# Designing a nanobody against a DUF7662 domain-containing protein

The target is a DUF7662 domain-containing protein from Pseudomonadota, or possibly one domain of it: MREKNKMRKYAALHSHLSRRNGRPEMLTFEDIEQIIGKPLPESASKHRSFWANDNQDHHSHARAWMKAGYRVAYLDREQKVVRFERTR

The starting binder is a nanobody, numbered sequentially along its chain: QVQLVESGGGLVQSGDSLRLSCTASGRISSFHTLGWYRQAPGKRRELVADIVGLGFTDYADSVKGRFTISRDNTKDTVYLQMNSLKPEDTAVYYCNAYRLRGQKDYWGKGTQVTVSS

Computed backbone of the complex, before any changes:
């Protein structure tokens, strides 16, 4: 239960991307907030590294998309858009 | 609660065209994904086409170049234009709408498309 709480904020992102079944996905930051039901932290807008494809424990957001078989392939912080693609 | 109603199915000849419509009881602009699936007898339901997010479209390989998905937000309707129909396209076609909040799927009851040789 406690380990899953670290993944809980972004579990819905994992579920959403898994539904795409490897197909490309483009989401706005607002779309991601709708998926997870909570606001993204300020670091999502302020730091490109928030979107790094880094599967470390404290990066539960990156684990969510990476465990769904995806990577962030494109990021536009001004337009607040992320493109996810199959890691292949 | 959103209802989806498909129309436009029928019996046609190989090479013919059909246009399916799916009208929603709510605003289709509220959905992240709008799509068409199909299921032939004895087969699994498969994705035919969808419109995702900012208008990104995707098609099954078997229908690329022949089918076109589109939408009209003012009519809350999703379309599937099916050209150059083949007997292999025979199936019940289902409209799908997917809402990001709550990850909620909505399905129509389906419309039969039958393509004879």
């Amino acid at each position: 239960m406690r380990e899953k709480n670290k993944m809980r904020k972004y579990a819905a992102l994992h579920s959403h991307l898994s539904r795409r079944n490897g197909r490309p996905e483009m989401l706005t930051f607002e779309d991601i907030e709708q998926i997870i039901g909570k606001p993204l932290p300020e670091s999502a807008s302020k730091h490109r590294s928030f979107w790094a494809n880094d599967n470390q424990d404290h990066h539960s957001h990156a684990r969510a998309w990476m465990k769904a078989g995806y990577r962030v392939a494109y990021l536009d912080r001004e337009q607040k858009v992320v493109r996810f693609e199959r890691t292949r | 609660q959103v209802q989806l109603v498909e129309s436009g199915g029928g019996l046609v000849q190989s090479g013919d065209s059909l246009r399916l419509s799916c009208t929603a009881s709510g605003r289709i602009s509220s959905f992240h994904t709008l799509g068409w699936y199909r299921q032939a007898p004895g087969k699994r339901r498969e994705l035919v086409a969808d419109i995702v997010g900012l208008g990104f479209t995707d098609y099954a390989d078997s229908v690329k170049g022949r089918f076109t998905i589109s939408r009209d937000n003012t009519k809350d309707t999703v379309y599937l234009q099916m050209n150059s129909l083949k007997p292999e396209d025979t199936a019940v076609y289902y409209c799908n709408a997917y809402r990001l909040r709550g990850q909620k799927d909505y399905w129509g009851k389906g419309t039969q498309v039958t393509v004879s040789s």

Every structure and binding outcome here comes from computation, not measurement.

## Candidate 1: D50E and D58W

In the binder's CDR2, D50 forms salt bridges with target R20 and R23, and D58 also pairs with R23. Do D50E and D58W make the starting design a weaker binder?

Not weaker; it is predicted to be stronger, and this candidate becomes the running best. E50 keeps both bridges, W58 lies against target R23, and binder H32 gains packing with target E25 and L27. Longer reach and aromatic packing against arginine may both help, though their effects are not separated here.

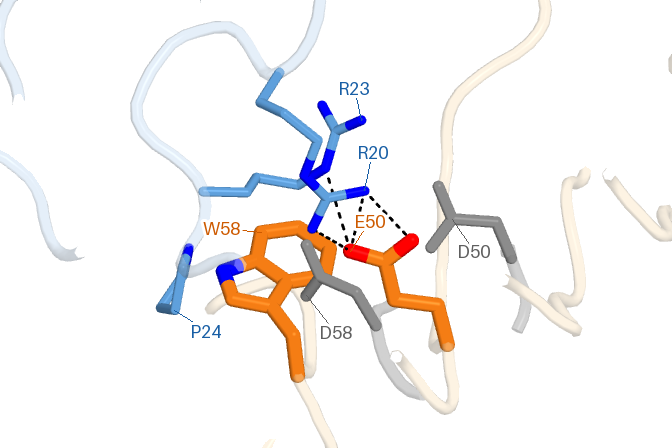
D50E and D58W are shown with target R20, R23 and P24, with old side chains gray, new ones orange and target residues blue. The close-ups each come from a single predicted structure, whose polar contacts are dashed; only those that persist from model to model count as bonds in the text.

## Candidate 2: L100P

Binder L100, in CDR3, rests against target D31 and I35. Is L100P an upgrade?

No, it is a predicted downgrade, so the running best stands. P100 touches only target I35. Proline probably covers less of this helix, and it may also constrain the binder's loop.

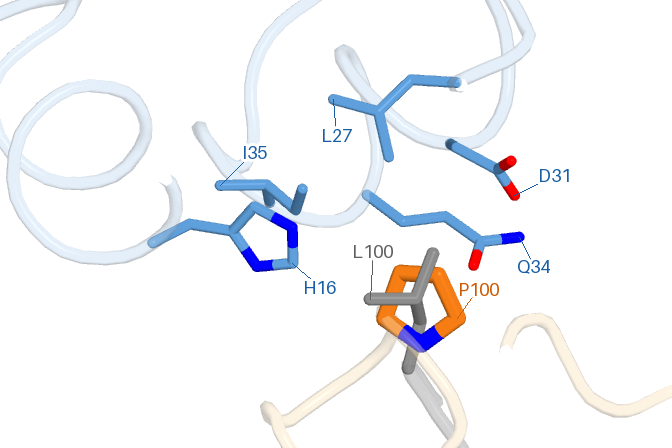
L100P is shown with target H16, L27, D31, Q34 and I35.

## Candidate 3: F56I and L100H

Binder F56, in CDR2, contacts target P24 and M26, while binder L100 meets target D31 and I35. What verdict describes the binding consequence of F56I with L100H?

Decline, and the predicted drop is large, so neither mutation is kept. The binder cannot be placed reliably. Losing an aromatic ring or making a greasy contact polar could each be responsible.

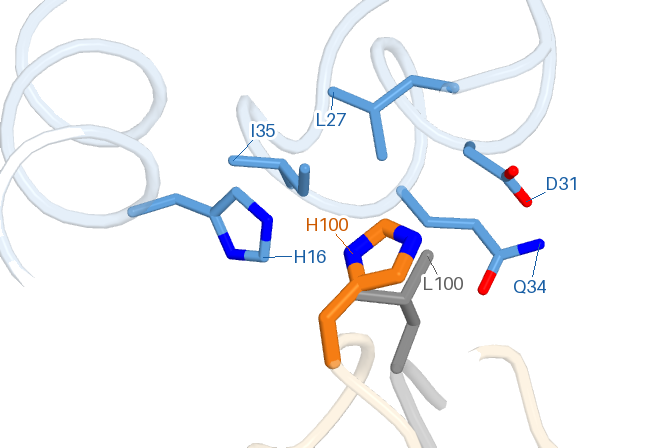
L100H is overlaid on the earlier design's pose, near target D31, Q34 and I35.

## Candidate 4: H32R and Q103L

Binder H32, in CDR1, hydrogen-bonds to target E25 and leans on E25 and L27. Binder Q103, in CDR3, only grazes target R19. Would a candidate ordered with H32R and Q103L bind better or worse than the running best?

Better; predicted binding improves, and both mutations carry forward. R32 forms salt bridges with target E25 and D31 and a hydrogen bond to the M26 backbone. L103 settles against target A12 and I35, and binder N96 gains a hydrogen bond to target R19. The gain may come from charge pairing, hydrophobic packing or both.

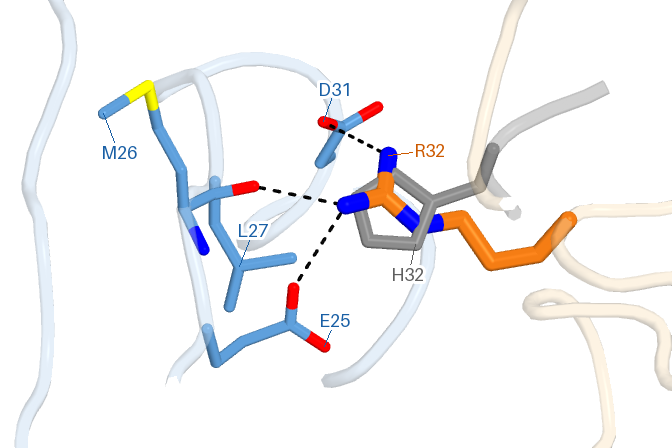
H32R is shown with target E25, M26, L27 and D31.

## Candidate 5: L103A and D105E

In CDR3, binder L103 covers target A12 and I35, and binder D105 forms a salt bridge with target R19. Are L103A and D105E together favourable or unfavourable for binding?

Strongly unfavourable in the prediction, and the running best is unchanged. A103 makes no lasting contact, whereas E105 keeps the bridge to target R19 and packs against it. The lost leucine contact seems the likelier cause, although neither mutation is tried alone.

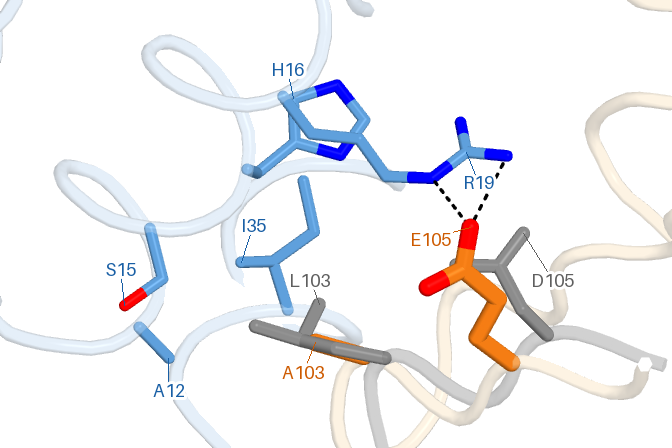
L103A and D105E are shown with target A12, S15, H16, R19 and I35.

## Candidate 6: L100F and L103Y

Binder L100 lies along target D31, Q34 and I35, and binder L103 against target A12 and I35. If L100F and L103Y went in, would the complex be more or less stable?

Much less stable, as modelled, so both leucines stay. The binder sits differently: F100 keeps the same neighbours and adds a hydrogen bond from its backbone to target R20, while Y103 now touches and hydrogen-bonds to target R19. The rings may be too bulky for the earlier arrangement.

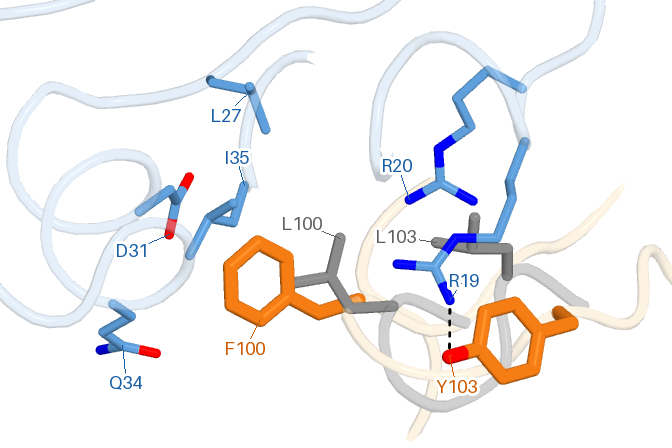
L100F and L103Y are shown near target R19, R20, D31 and I35, with the old binder overlaid on the new pose.

## Candidate 7: R32L and T33P

Binder R32 pairs with target E25 and D31 and bonds to the M26 backbone. Its CDR1 neighbour T33 just brushes target R19 and R20. Do R32L and T33P make a weaker binder?

Yes, a far weaker one by prediction, and both are set aside. No dependable arrangement of the complex emerges. Leucine cannot supply arginine's polar interactions, and proline may distort the loop.

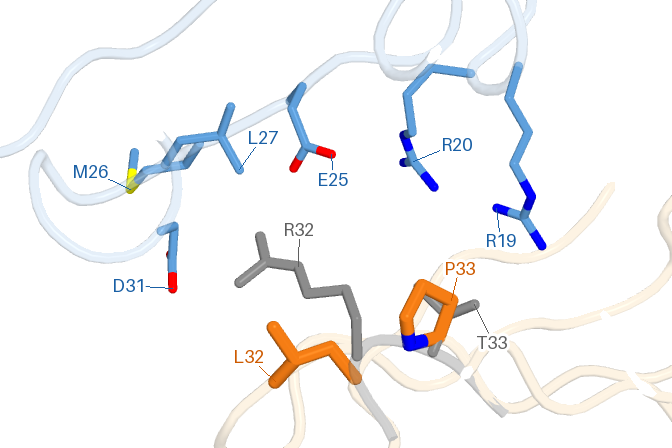
R32L and T33P are overlaid on the earlier pose, beside target R19, R20, E25, M26 and D31.

## Candidate 8: N96D and R101Q

In CDR3, binder N96 hydrogen-bonds to target R19, and binder R101 hardly reaches target Q34. Is N96D with R101Q an upgrade?

No, it is a steep predicted downgrade, and the running best remains. The binder's placement is uncertain, and the earlier contacts do not explain the loss, since aspartate would seem to suit a nearby arginine.

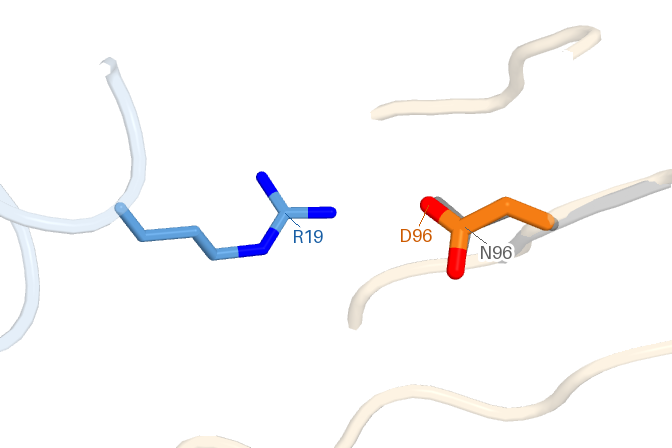
N96D is superimposed on the earlier pose, next to target R19.

## Candidate 9: E50D

Binder E50 bridges target R20 and R23. What does E50D, a return to the starting residue, do to binding?

Decline, by a wide predicted margin, so E50 stays. D50 pairs only with target R23, and binder N96 loses its hydrogen bond to target R19. Aspartate reaches both arginines in the starting design, but the interface as it now stands appears to need glutamate's extra length.

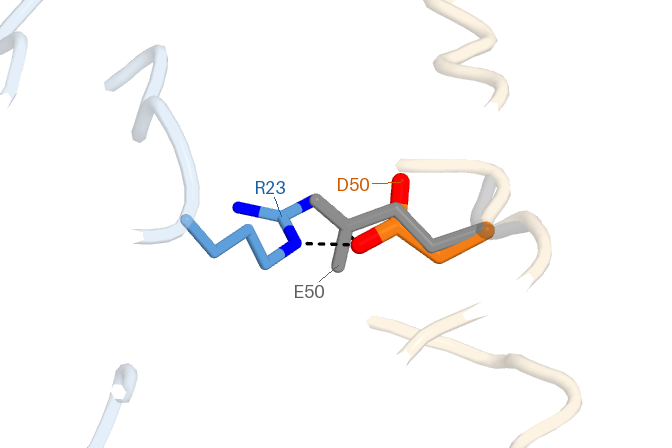
E50D is shown with target R23, with the old binder overlaid on the new pose.

## Candidate 10: Y98W

Binder Y98, in CDR3, hydrogen-bonds to target H16 and nestles against H16 and R19. For someone weighing an order, does Y98W bind better or worse than the running best?

Worse; predicted binding drops sharply, and tyrosine is retained. The model finds no convincing fit. Tryptophan is larger and lacks the hydroxyl, which suggests that aromatic character alone is not enough here.

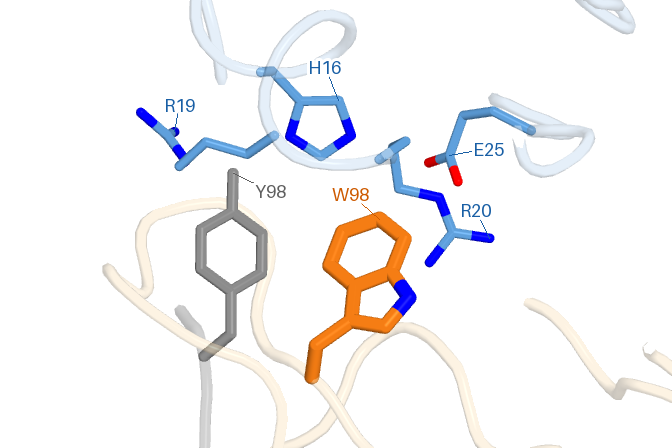
Y98W is shown with target H16, R19, R20 and E25.

## Candidate 11: T33R and D105P

Binder T33 makes glancing contact with target R19 and R20, while binder D105 has a salt bridge to that same R19. Is T33R with D105P favourable or unfavourable?

Very unfavourable for computed binding, and neither carries forward. The complex has no trustworthy geometry. A new positive charge may repel the target's arginines, while proline removes an acid that pairs with one of them.

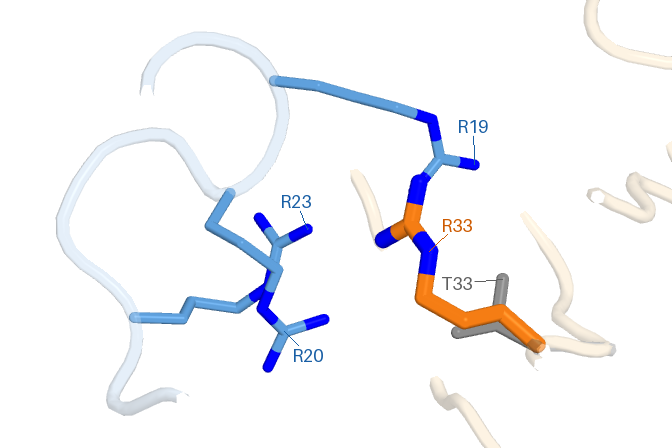
T33R is overlaid on the earlier pose, near target R19, R20 and R23.

## Candidate 12: R32S and T33V

Binder R32 engages target E25, D31 and the M26 backbone, and binder T33 skims target R19 and R20. With R32S and T33V, would the complex be more or less stable?

Far less stable, according to the prediction, so the running best holds. The binder's position is unresolved. Serine is short and uncharged, making the loss of arginine's salt bridges a plausible cause, though valine may contribute.

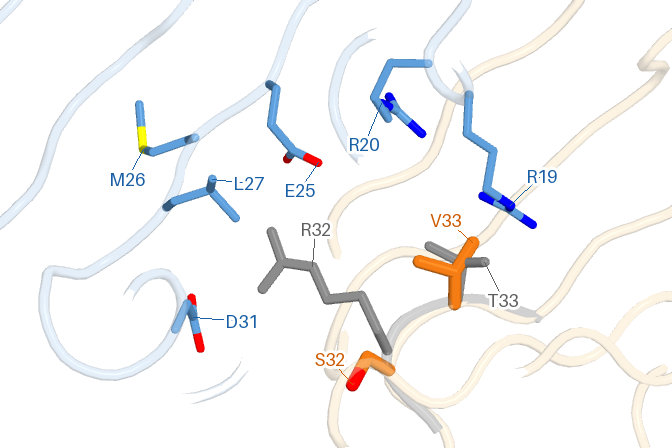
R32S and T33V are superimposed on the earlier pose, with target R19, R20, E25, M26 and D31.

## Candidate 13: Y98D

Binder Y98 sets its ring against target H16 and R19 and hydrogen-bonds to the histidine. Does Y98D weaken the binder?

Yes, it is expected to bind much more weakly, and the mutation is dropped. No clear binding mode appears. An acid might in principle pair with target R19, but that apparently cannot replace tyrosine's reach and packing.

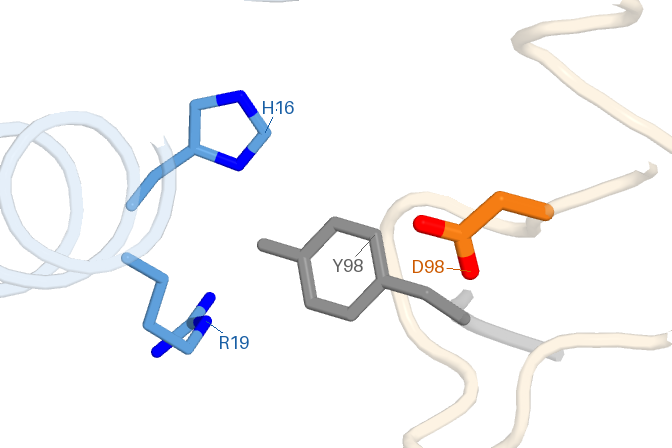
Y98D is shown with target H16 and R19.

## Candidate 14: T33D

Binder T33 sits at the edge of contact with target R19 and R20. Is T33D an upgrade?

Yes, a predicted upgrade, and it becomes the running best. D33 forms salt bridges with both arginines. Binder R32 loses its bridge to target D31 and now lies near the like charge of target R20, but the new pairings seem to outweigh those costs.

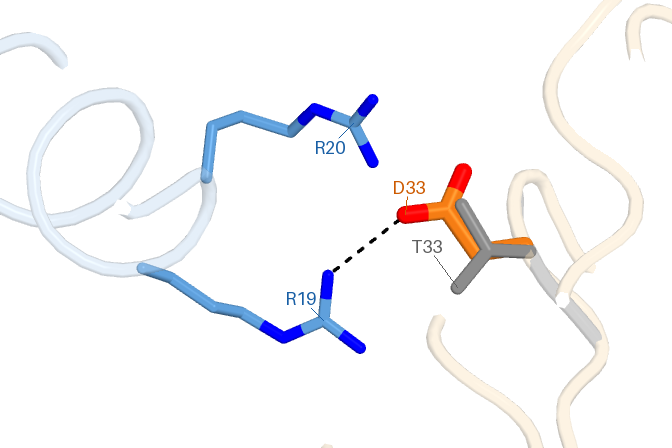
T33D is shown with target R19 and R20.

## Candidate 15: E50D and Y98S

Binder E50 pairs with target R20 and R23, while binder Y98 contacts target H16 and R19. Which verdict sums up the effect of E50D with Y98S on binding?

Decline, and a severe one in the model, so neither is adopted. The binder has no reliable placement. Both mutations may hurt, given the predicted losses for E50D alone and for the other replacements of Y98.

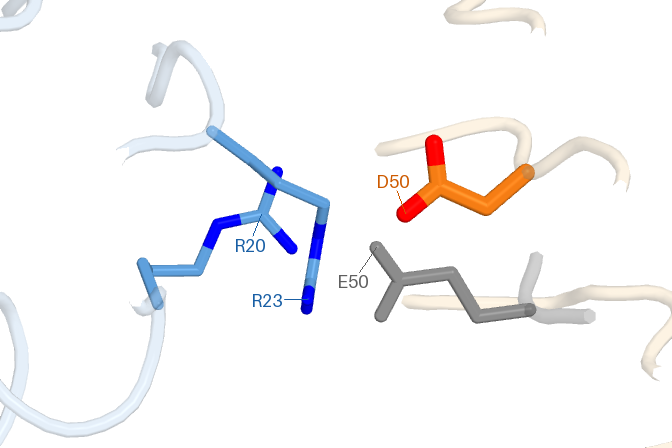
E50D is shown with target R20 and R23.

## Candidate 16: R32K and W58H

Binder R32 bridges to target E25 and bonds to the M26 backbone, close to the positive R20. Binder W58 rests on target R23. Would a candidate ordered with R32K and W58H bind better or worse than the running best?

Worse; predicted binding drops, and neither mutation is kept. K32 retains the salt bridge and escapes the like charge but loses the backbone bond, while H58 has no persistent contact. Binder D33 comes near the similarly charged target E25, and binder L54 now touches target M26. The lost hydrogen bond and tryptophan packing could both matter.

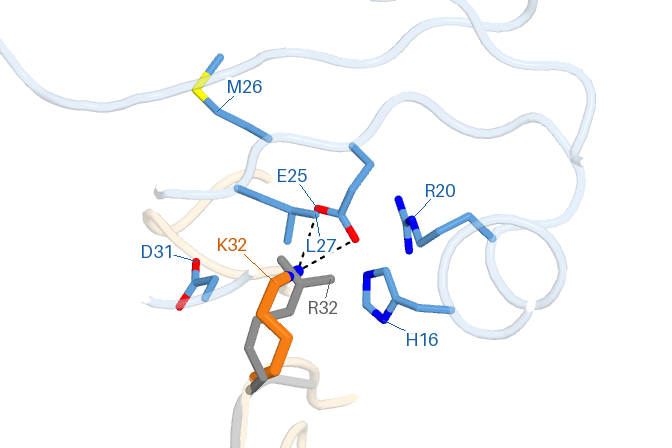
R32K is shown with target R20, E25, M26 and D31.

## Candidate 17: D33W and L100N

Binder D33 pairs with target R19 and R20, and binder L100 leans on target D31 and I35. Are D33W and L100N together favourable or unfavourable?

Highly unfavourable for predicted binding, leaving the running best in place. The complex cannot be modelled with confidence. Tryptophan removes a well-placed charge and asparagine a hydrophobic surface, and either could account for the result.

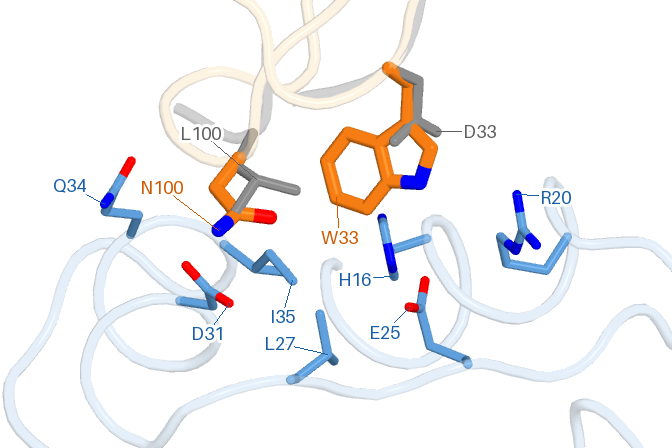
D33W and L100N are overlaid on the earlier pose, near target R20, E25, D31 and I35.

## The best design

Candidate 14 is the best overall. It carries H32R, T33D, D50E, D58W and Q103L, has a confidently modelled interface, and is predicted to bind far better than the starting design.

Its sequence is: QVQLVESGGGLVQSGDSLRLSCTASGRISSFRDLGWYRQAPGKRRELVAEIVGLGFTWYADSVKGRFTISRDNTKDTVYLQMNSLKPEDTAVYYCNAYRLRGLKDYWGKGTQVTVSS

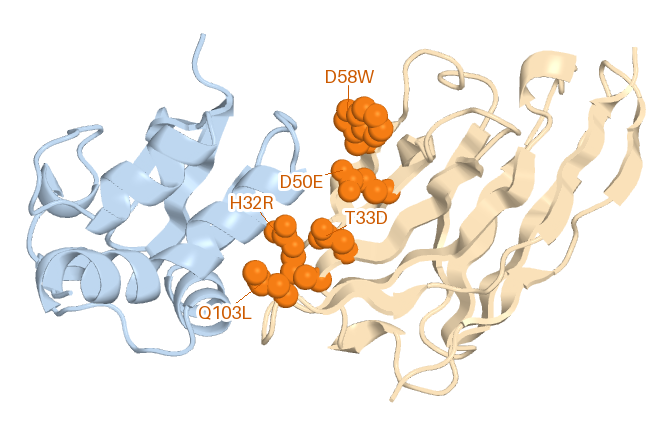
The whole complex is shown with the target pale blue, the binder pale orange and the side chains that differ from the start as orange spheres.

## What this target wants from a binder

The predictions favour acidic side chains around the target's R19, R20 and R23. Binder D33 pairs with the first two, E50 with the latter two, and D105 with the first. Single mutations support aspartate over threonine at binder position 33 and glutamate over aspartate at 50. Binder L47 and W58 add packing against target R23, and binder N96 hydrogen-bonds to target R19. Beside this basic cluster, target E25 and the M26 backbone appear best served by arginine at binder position 32.

In CDR3, the predictions favour tyrosine at 98, against target H16 and R19. They also favour leucine at 100, against target D31 and I35, and at 103, against target A12, S15 and I35. The evidence for binder positions 32, 58, 96, 103 and 105 comes only from paired mutations, so those preferences are less certain.

The modelled results argue against shortening binder E50, replacing Y98, giving up R32, or trading the two CDR3 leucines for small, polar or aromatic residues. Every candidate that introduces proline also fares worse. Extra negative charge is not enough by itself: the candidates with aspartate at binder position 96 or 98 lose predicted binding, so an acid seems to help only where it reaches an arginine without displacing a more useful side chain.